User: The target is a DUF2383 domain-containing protein: MSTDSTISTLNGLIKTTLDSMKGFKDAAEDAESTQFSTMFADFARERSEVATALQAEVRRLGGNPEDDSSFLAAAHRSFMDLKAAFTGKDDKAIIQEVERGEDYIKGKFQAALNDDDLDPSSRTVVERAFQSVEAGHDRASALKHSMP
The starting antibody Fv is: VH: QVQLTESGPGLVAPSQSLSITCTVSGFSPTSYEDHWVRQPPGKGLEWLVVINYDDNTQYNSALKSRLSISKDNSKSQVFLKMNSLQTDDTAMYYCARYNFKMYWGQGTTLTVSS VL: DIELTQSPATLSVTPGDSVSLSCRASQSVDIDLHWYQQKSHESPRLLIKYATQLESGIPSRFSGSGSGTDFTLSINSVETEDFGMYFCQQIYTDVFTFGGGTKLEIK

Backbone model:
Amino acid sequence: MSTDSTISTLNGLIKTTLDSMKGFKDAAEDAESTQFSTMFADFARERSEVATALQAEVRRLGGNPEDDSSFLAAAHRSFMDLKAAFTGKDDKAIIQEVERGEDYIKGKFQAALNDDDLDPSSRTVVERAFQSVEAGHDRASALKHSMP
Amino acid sequence: QVQLTESGPGLVAPSQSLSITCTVSGFSPTSYEDHWVRQPPGKGLEWLVVINYDDNTQYNSALKSRLSISKDNSKSQVFLKMNSLQTDDTAMYYCARYNFKMYWGQGTTLTVSS
Amino acid sequence: DIELTQSPATLSVTPGDSVSLSCRASQSVDIDLHWYQQKSHESPRLLIKYATQLESGIPSRFSGSGSGTDFTLSINSVETEDFGMYFCQQIYTDVFTFGGGTKLEIK
């Protein structure tokens, strides 16, 4: 198992998680509906906690963790700017964009967990982070399917 | 619909400079990257440069000394400049916007010939 | 920079054949790989996003697989409209890179 390979994988997940967090934070600030603003703020907080846990693991391994000052922290890799999805007050379009972003981040975590080179102790950290991501994905999917 | 349109000089003499403008319409998101990519006749795609929504830039390292990118958000325009053109800079030049996927322009042909 | 190596360089087939095109990255790009088709004098046409996701409007005979360093584009029962260039693109880093392409041509 290569420590450098594990650090690279963890930093990839951190970038994706920070992009998700920024997208939800911006959406929470711009949303007019209290329901959506609260939901987006909760997602942003959960993603911040996941990023913090992954950053701590990179530091434990002696690496330099990605943070929100990175060029790659642009929301375009995980989430679109959700502000545009509010046009016409189409709640279903908003949730579809949220679910699309959640599909991407879930896929990134699944790929990391399928990586045979991932260090076993770091795998435990990633598995716990994935539970949070998967729960968020399931909430977005359930909301989408409950809409008329 | 998202539309990217390149506008450039078409024919340029060697040693001169290239300036191409990309105009973007129909794009609502505010988080995106703008890229320039070229394709010499009969050859593959070569990535040139990116500018992020935060104005951070990255350049193809082999071409960095000759390239610059800038933008004017009020006009939805992205600009490519390339100096010291040679005949092997002859190519189709594309602008492209990346936000979750790549939206390509139709391209504009540059021929570098005396 | 992350190099993408496509193989074969040229693939000659008869319509109705099924084919697989390979893209190999010099280091892991996770799932951050797109596949494009390009016909003469046209802009690239997106086929597959993020290694496996079929783009809207693309026929289901196209599929993508792989993650990390090894990626495959599959075309089940090639049609005459499928002949042209195919290339992969990584979007893992800010410095996007493209494969050299595979030409799919009629036998």

Advisor: All structures and binding outcomes here come from predictions of the interface, and none has been measured experimentally.

User: Numbering each chain sequentially, what do heavy-chain p.Glu33Asp and light-chain p.Asp32Gly do together?

Advisor: Computed binding goes down. One mutation shortens an acidic side chain in CDR-H1, and the other removes one from CDR-L1. Neither the start nor the mutant can be placed reliably on the target, so contacts cannot explain the drop. The start remains the baseline.

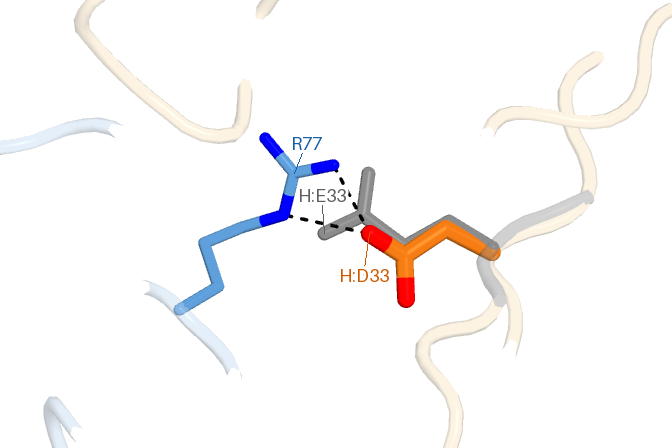
Heavy-chain p.Glu33Asp near target Arg77, with the old binder overlaid on the new pose (old side chain gray, new orange, target blue). Dashes in these pictures mark polar contacts in a single prediction; the text goes by what most predictions agree on, which may be fewer bonds.

User: What about heavy-chain p.Phe100Trp with light-chain p.Phe96Pro?

Advisor: This pair is computed to be unfavorable. It enlarges an aromatic side chain in CDR-H3 and replaces one in CDR-L3 with proline. There is still no dependable binding geometry to interpret, and both mutations are dropped.

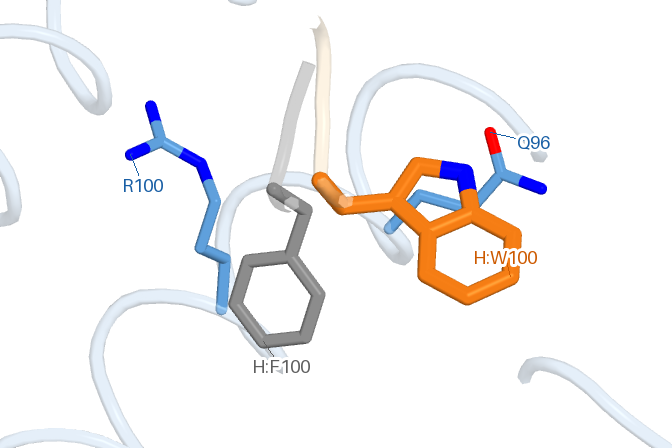
Heavy-chain p.Phe100Trp near target Gln96 and Arg100, with the old binder overlaid on the new pose.

User: And light-chain p.Asp30Leu?

Advisor: Computed binding goes up sharply. With aspartate at this CDR-L1 position, the antibody has no well-defined placement. With leucine it does, and the new side chain nestles against target Leu13, Lys108, Ala111 and Ala112. These helical residues, counting the lysine's hydrocarbon stem, offer a largely nonpolar surface that probably suits leucine much better than a carboxylate, which is costly to take out of water. This mutant becomes the baseline.

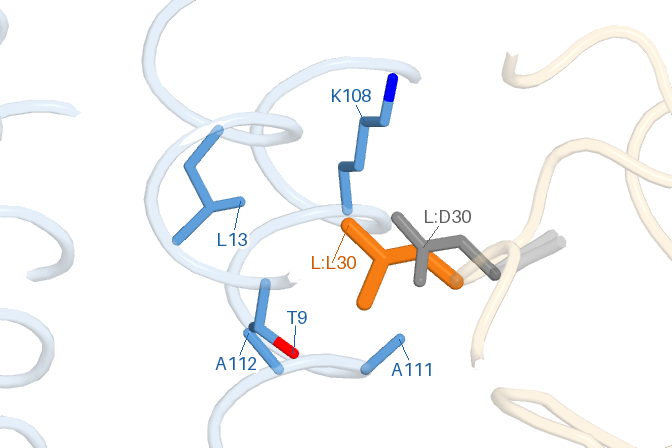
Light-chain p.Asp30Leu among target Thr9, Leu13, Lys108, Ala111 and Ala112.

User: How does heavy-chain p.Tyr53Ser fare?

Advisor: Computed binding is essentially unchanged. The CDR-H2 tyrosine only grazes target Ala75 and His76, and serine makes no lasting contact, so the ring seems to contribute little. Elsewhere, light-chain Asp94 gains a salt bridge to target Lys15, while heavy-chain Ser31 leaves target Met80. The baseline stays.

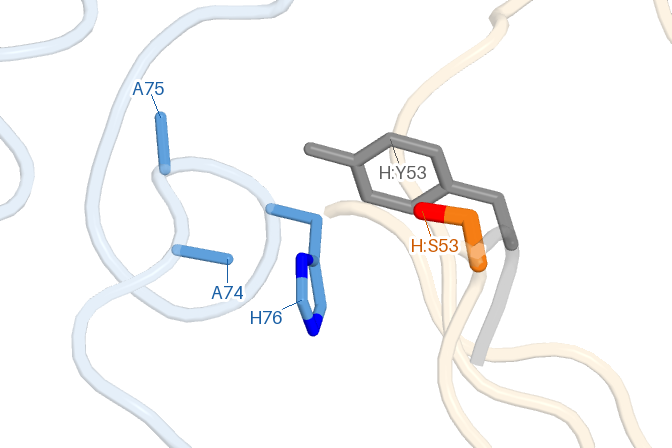
Heavy-chain p.Tyr53Ser beside target Ala74, Ala75 and His76.

User: What happens with light-chain p.Gln27Ser?

Advisor: The mutation is computed to be about neutral. Glutamine in CDR-L1 hydrogen-bonds to target Ser8, and the shorter serine loses that link, while heavy-chain Ser31 picks up contact with target His76. The bond may be worth little because water can replace it. Glutamine is retained.

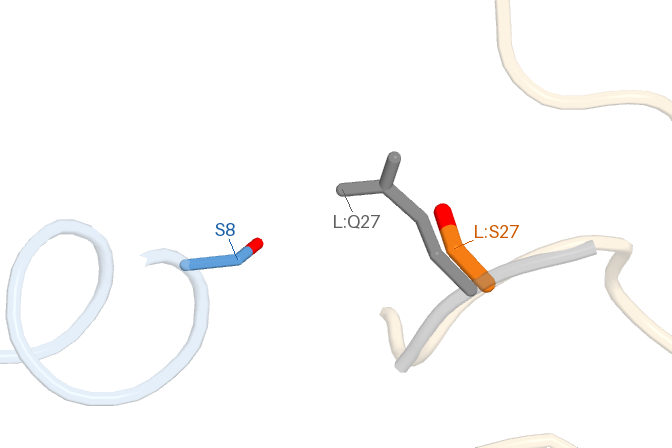
Light-chain p.Gln27Ser beside target Ser8.

User: And heavy-chain p.Asn99Thr with heavy-chain p.Phe100Tyr?

Advisor: Computed binding holds roughly level. In CDR-H3, Asn99 hydrogen-bonds to target Asp81, whereas threonine merely brushes target His76 and Arg77. The neighboring ring moves from target Ser78 and Arg100 to Met80. Light-chain Asp32 also loses its packing against target Tyr104. The contacts rearrange without an evident net benefit, and neither mutation is kept.

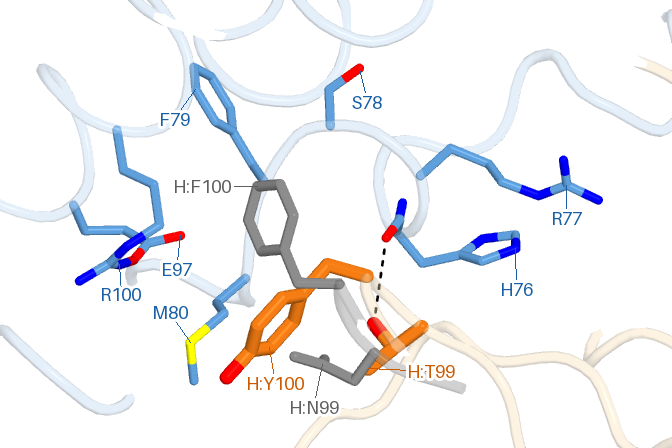
Heavy-chain p.Asn99Thr and p.Phe100Tyr near target His76, Arg77, Ser78, Met80 and Arg100.

User: What does heavy-chain p.Phe100Leu do alone?

Advisor: It makes little difference to computed binding. Phenylalanine's packing against target Ser78 and Arg100 gives way to a hydrogen bond between the backbones of leucine and target His76. Heavy-chain Ser31 and Tyr32 also gain hydrogen bonds to that histidine, possibly offsetting the lost ring. The baseline keeps phenylalanine.

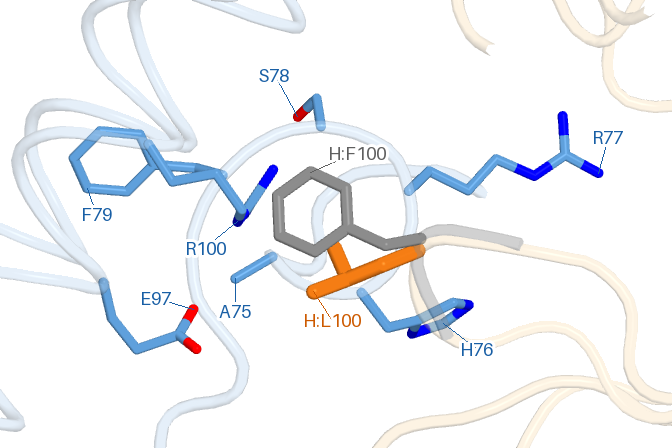
Heavy-chain p.Phe100Leu near target His76, Ser78, Phe79 and Arg100.

User: How about light-chain p.Ile31Phe?

Advisor: This is computed to be strongly unfavorable. The CDR-L1 isoleucine rests against target Tyr104, Gly107 and Lys108, but with phenylalanine the antibody no longer docks convincingly. Glycine lets a partner approach a helix closely, and a long, rigid ring probably cannot fit the same space. Isoleucine stays.

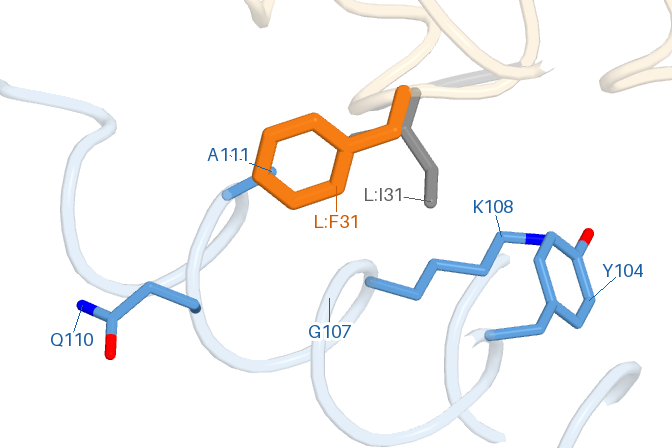
Light-chain p.Ile31Phe overlaid on the earlier pose, near target Tyr104, Gly107 and Lys108.

User: What comes of light-chain p.Tyr50Phe with light-chain p.Tyr92Phe?

Advisor: Computed binding goes up. Each ring loses its hydroxyl. In CDR-L2, Phe50 keeps the contact with target Tyr104 and adds target Phe79. In CDR-L3, Phe92 gives up hydrogen bonds to the backbone of target Ser8 and Gly12, still lies against target Gly12 and Lys108, and bonds through its own backbone to target Lys15.

Heavy-chain Tyr98 now also meets target Phe79, and heavy-chain Ser31 and Phe100 engage target His76. Better nonpolar packing around target Phe79 may outweigh the lost bonds, though neither mutation can be credited separately. Both enter the baseline.

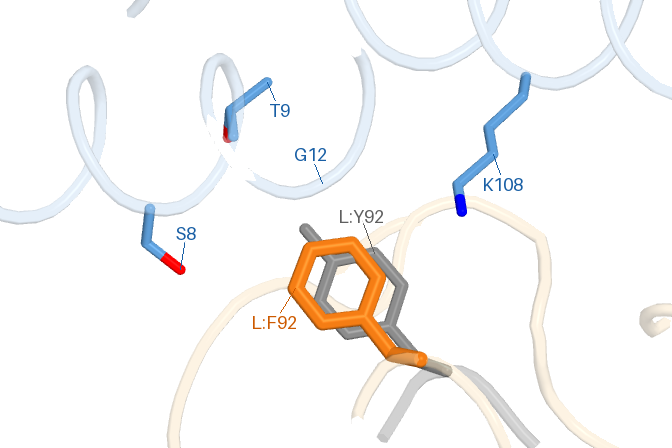
Light-chain p.Tyr92Phe among target Ser8, Thr9, Gly12 and Lys108.

User: And heavy-chain p.Asn52Lys with light-chain p.Phe92Asp?

Advisor: Computed binding goes down steeply. The CDR-H2 asparagine only skims target Leu72, Ala73, Ala74 and His76, whereas lysine brings a positive charge close to target Arg77. Light-chain Asp92 trades the ring's packing for a salt bridge to target Lys108. The antibody shifts, and heavy-chain Ser31 and Glu33 lose their hydrogen bonds to target His76. Repulsion, lost packing or both could be responsible, and the pair is discarded.

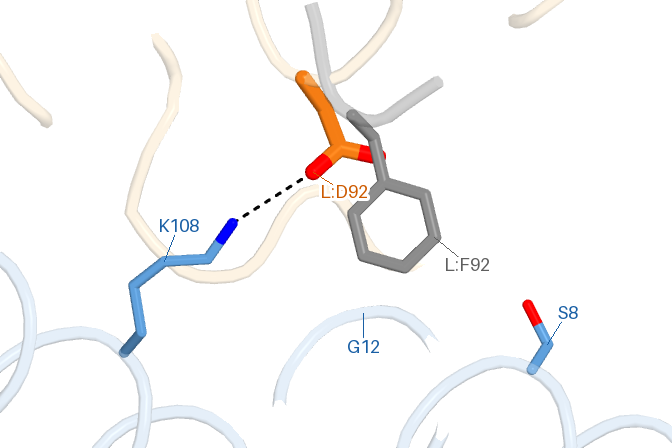
Light-chain p.Phe92Asp near target Ser8, Gly12 and Lys108.

User: What about heavy-chain p.Ser31His with light-chain p.Asp32Tyr?

Advisor: Together they are computed to be highly unfavorable. In the baseline, heavy-chain Ser31 hydrogen-bonds to target His76, while light-chain Asp32 hydrogen-bonds to target Tyr104 and forms a salt bridge with target Lys108. The mutant has no reliable placement. Both replacements are bulkier and one removes a complementary charge, so either could disrupt the fit. Neither carries forward.

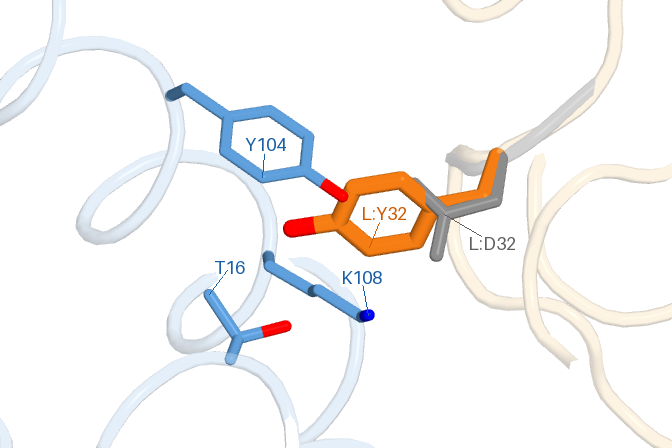
Light-chain p.Asp32Tyr overlaid on the earlier pose, near target Thr16, Tyr104 and Lys108.

User: How does light-chain p.Asp94Arg turn out?

Advisor: Computed binding goes down. The CDR-L3 aspartate sits against target Phe71 and Leu72 and hydrogen-bonds to the latter's backbone. Arginine instead ends up near target Arg77, where the like charges probably repel. The antibody moves, losing heavy-chain hydrogen bonds to target His76 and the contact between heavy-chain Tyr98 and target Phe79. Aspartate is retained.

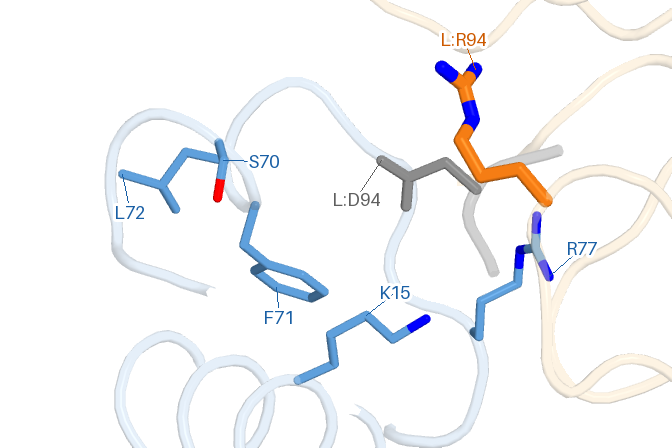
Light-chain p.Asp94Arg near target Lys15, Phe71, Leu72 and Arg77.

User: What does light-chain p.Leu30Trp do?

Advisor: It is computed to be very unfavorable. Like leucine, tryptophan touches target Leu13, Lys108 and Ala112, but it leaves Ala111 and spreads toward Thr9 and Gly12. Meanwhile, heavy-chain Tyr98 and Phe100 both lose target Phe79, and light-chain Gln27 loses its bond to target Ser8. Being nonpolar is apparently not enough here, since the larger ring seems to disturb packing across the interface. The baseline keeps leucine.

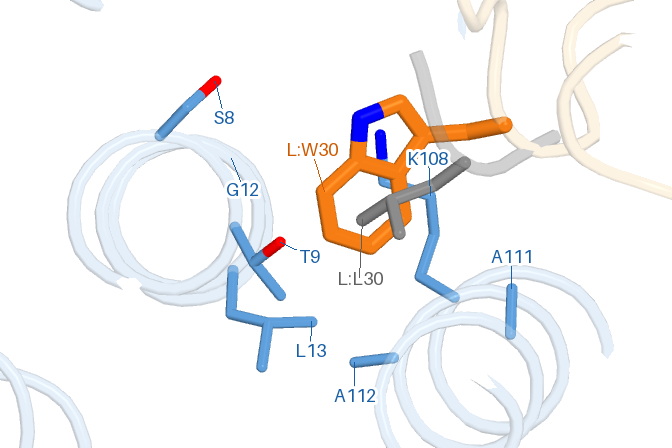
Light-chain p.Leu30Trp among target Thr9, Gly12, Leu13, Lys108, Ala111 and Ala112.

User: And heavy-chain p.Glu33Tyr with light-chain p.Leu30Asn?

Advisor: Computed binding goes down by a wide margin. Heavy-chain Glu33 hydrogen-bonds to target His76 and pairs with the charge of target Arg77, whereas tyrosine only packs against target Ala74, Ala75, Arg77 and Met80. Light-chain Asn30 bonds to the backbone of target Lys108 but loses leucine's contacts with target Leu13, Ala111 and Ala112. The antibody also shifts, bringing light-chain Lys49 near the similarly charged target Arg100. Losing either the salt bridge or the nonpolar contacts could explain the drop, and neither mutation is kept.

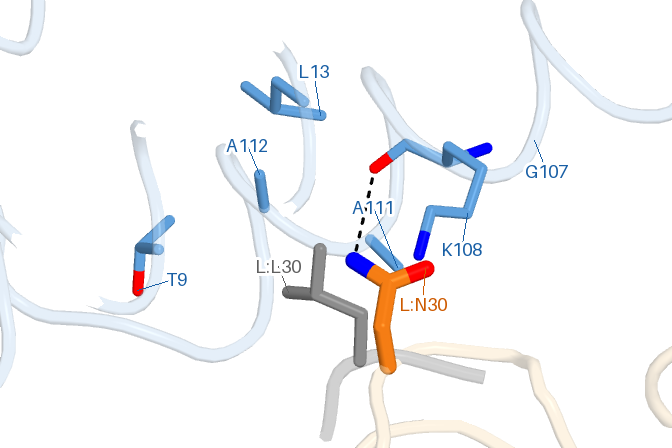
Light-chain p.Leu30Asn near target Leu13, Lys108, Ala111 and Ala112.

User: Which design comes out best overall?

Advisor: It carries light-chain p.Asp30Leu, p.Tyr50Phe and p.Tyr92Phe, with the heavy chain unchanged. Its computed binding is far above the start's, and its interface is predicted with confidence.

Its sequence is: VH: QVQLTESGPGLVAPSQSLSITCTVSGFSPTSYEDHWVRQPPGKGLEWLVVINYDDNTQYNSALKSRLSISKDNSKSQVFLKMNSLQTDDTAMYYCARYNFKMYWGQGTTLTVSS VL: DIELTQSPATLSVTPGDSVSLSCRASQSVLIDLHWYQQKSHESPRLLIKFATQLESGIPSRFSGSGSGTDFTLSINSVETEDFGMYFCQQIFTDVFTFGGGTKLEIK

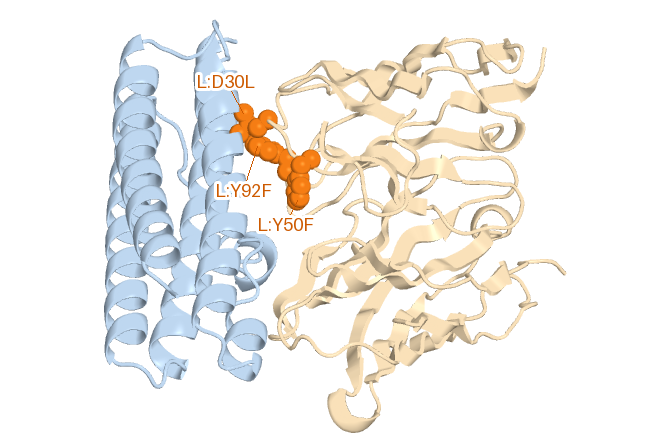
The whole final complex, with the target pale blue, the antibody pale orange and the side chains that differ from the start as orange spheres.

User: What does this target want from a binder?

Advisor: Against the target's helices, the predictions favor medium-sized aliphatic side chains, as in light-chain Leu30 and Ile31. They also favor light-chain Phe50 and Phe92 over tyrosines, at least as a pair, with the former joining heavy-chain Tyr98 and Phe100 around target Phe79.

Acidic residues supply much of the modelled polar fit: light-chain Asp32 at target Tyr104 and Lys108, light-chain Asp94 at the backbone of target Leu72, and heavy-chain Glu33 at target His76 and Arg77. Of these, only light-chain Asp94 is mutated in isolation. Light-chain position 27 and heavy-chain positions 53, 99 and 100 tolerate the replacements tried.

The predictions argue against bulky rings at light-chain positions 30 and 31, aspartate at light-chain position 30, and added positive charge near target Arg77.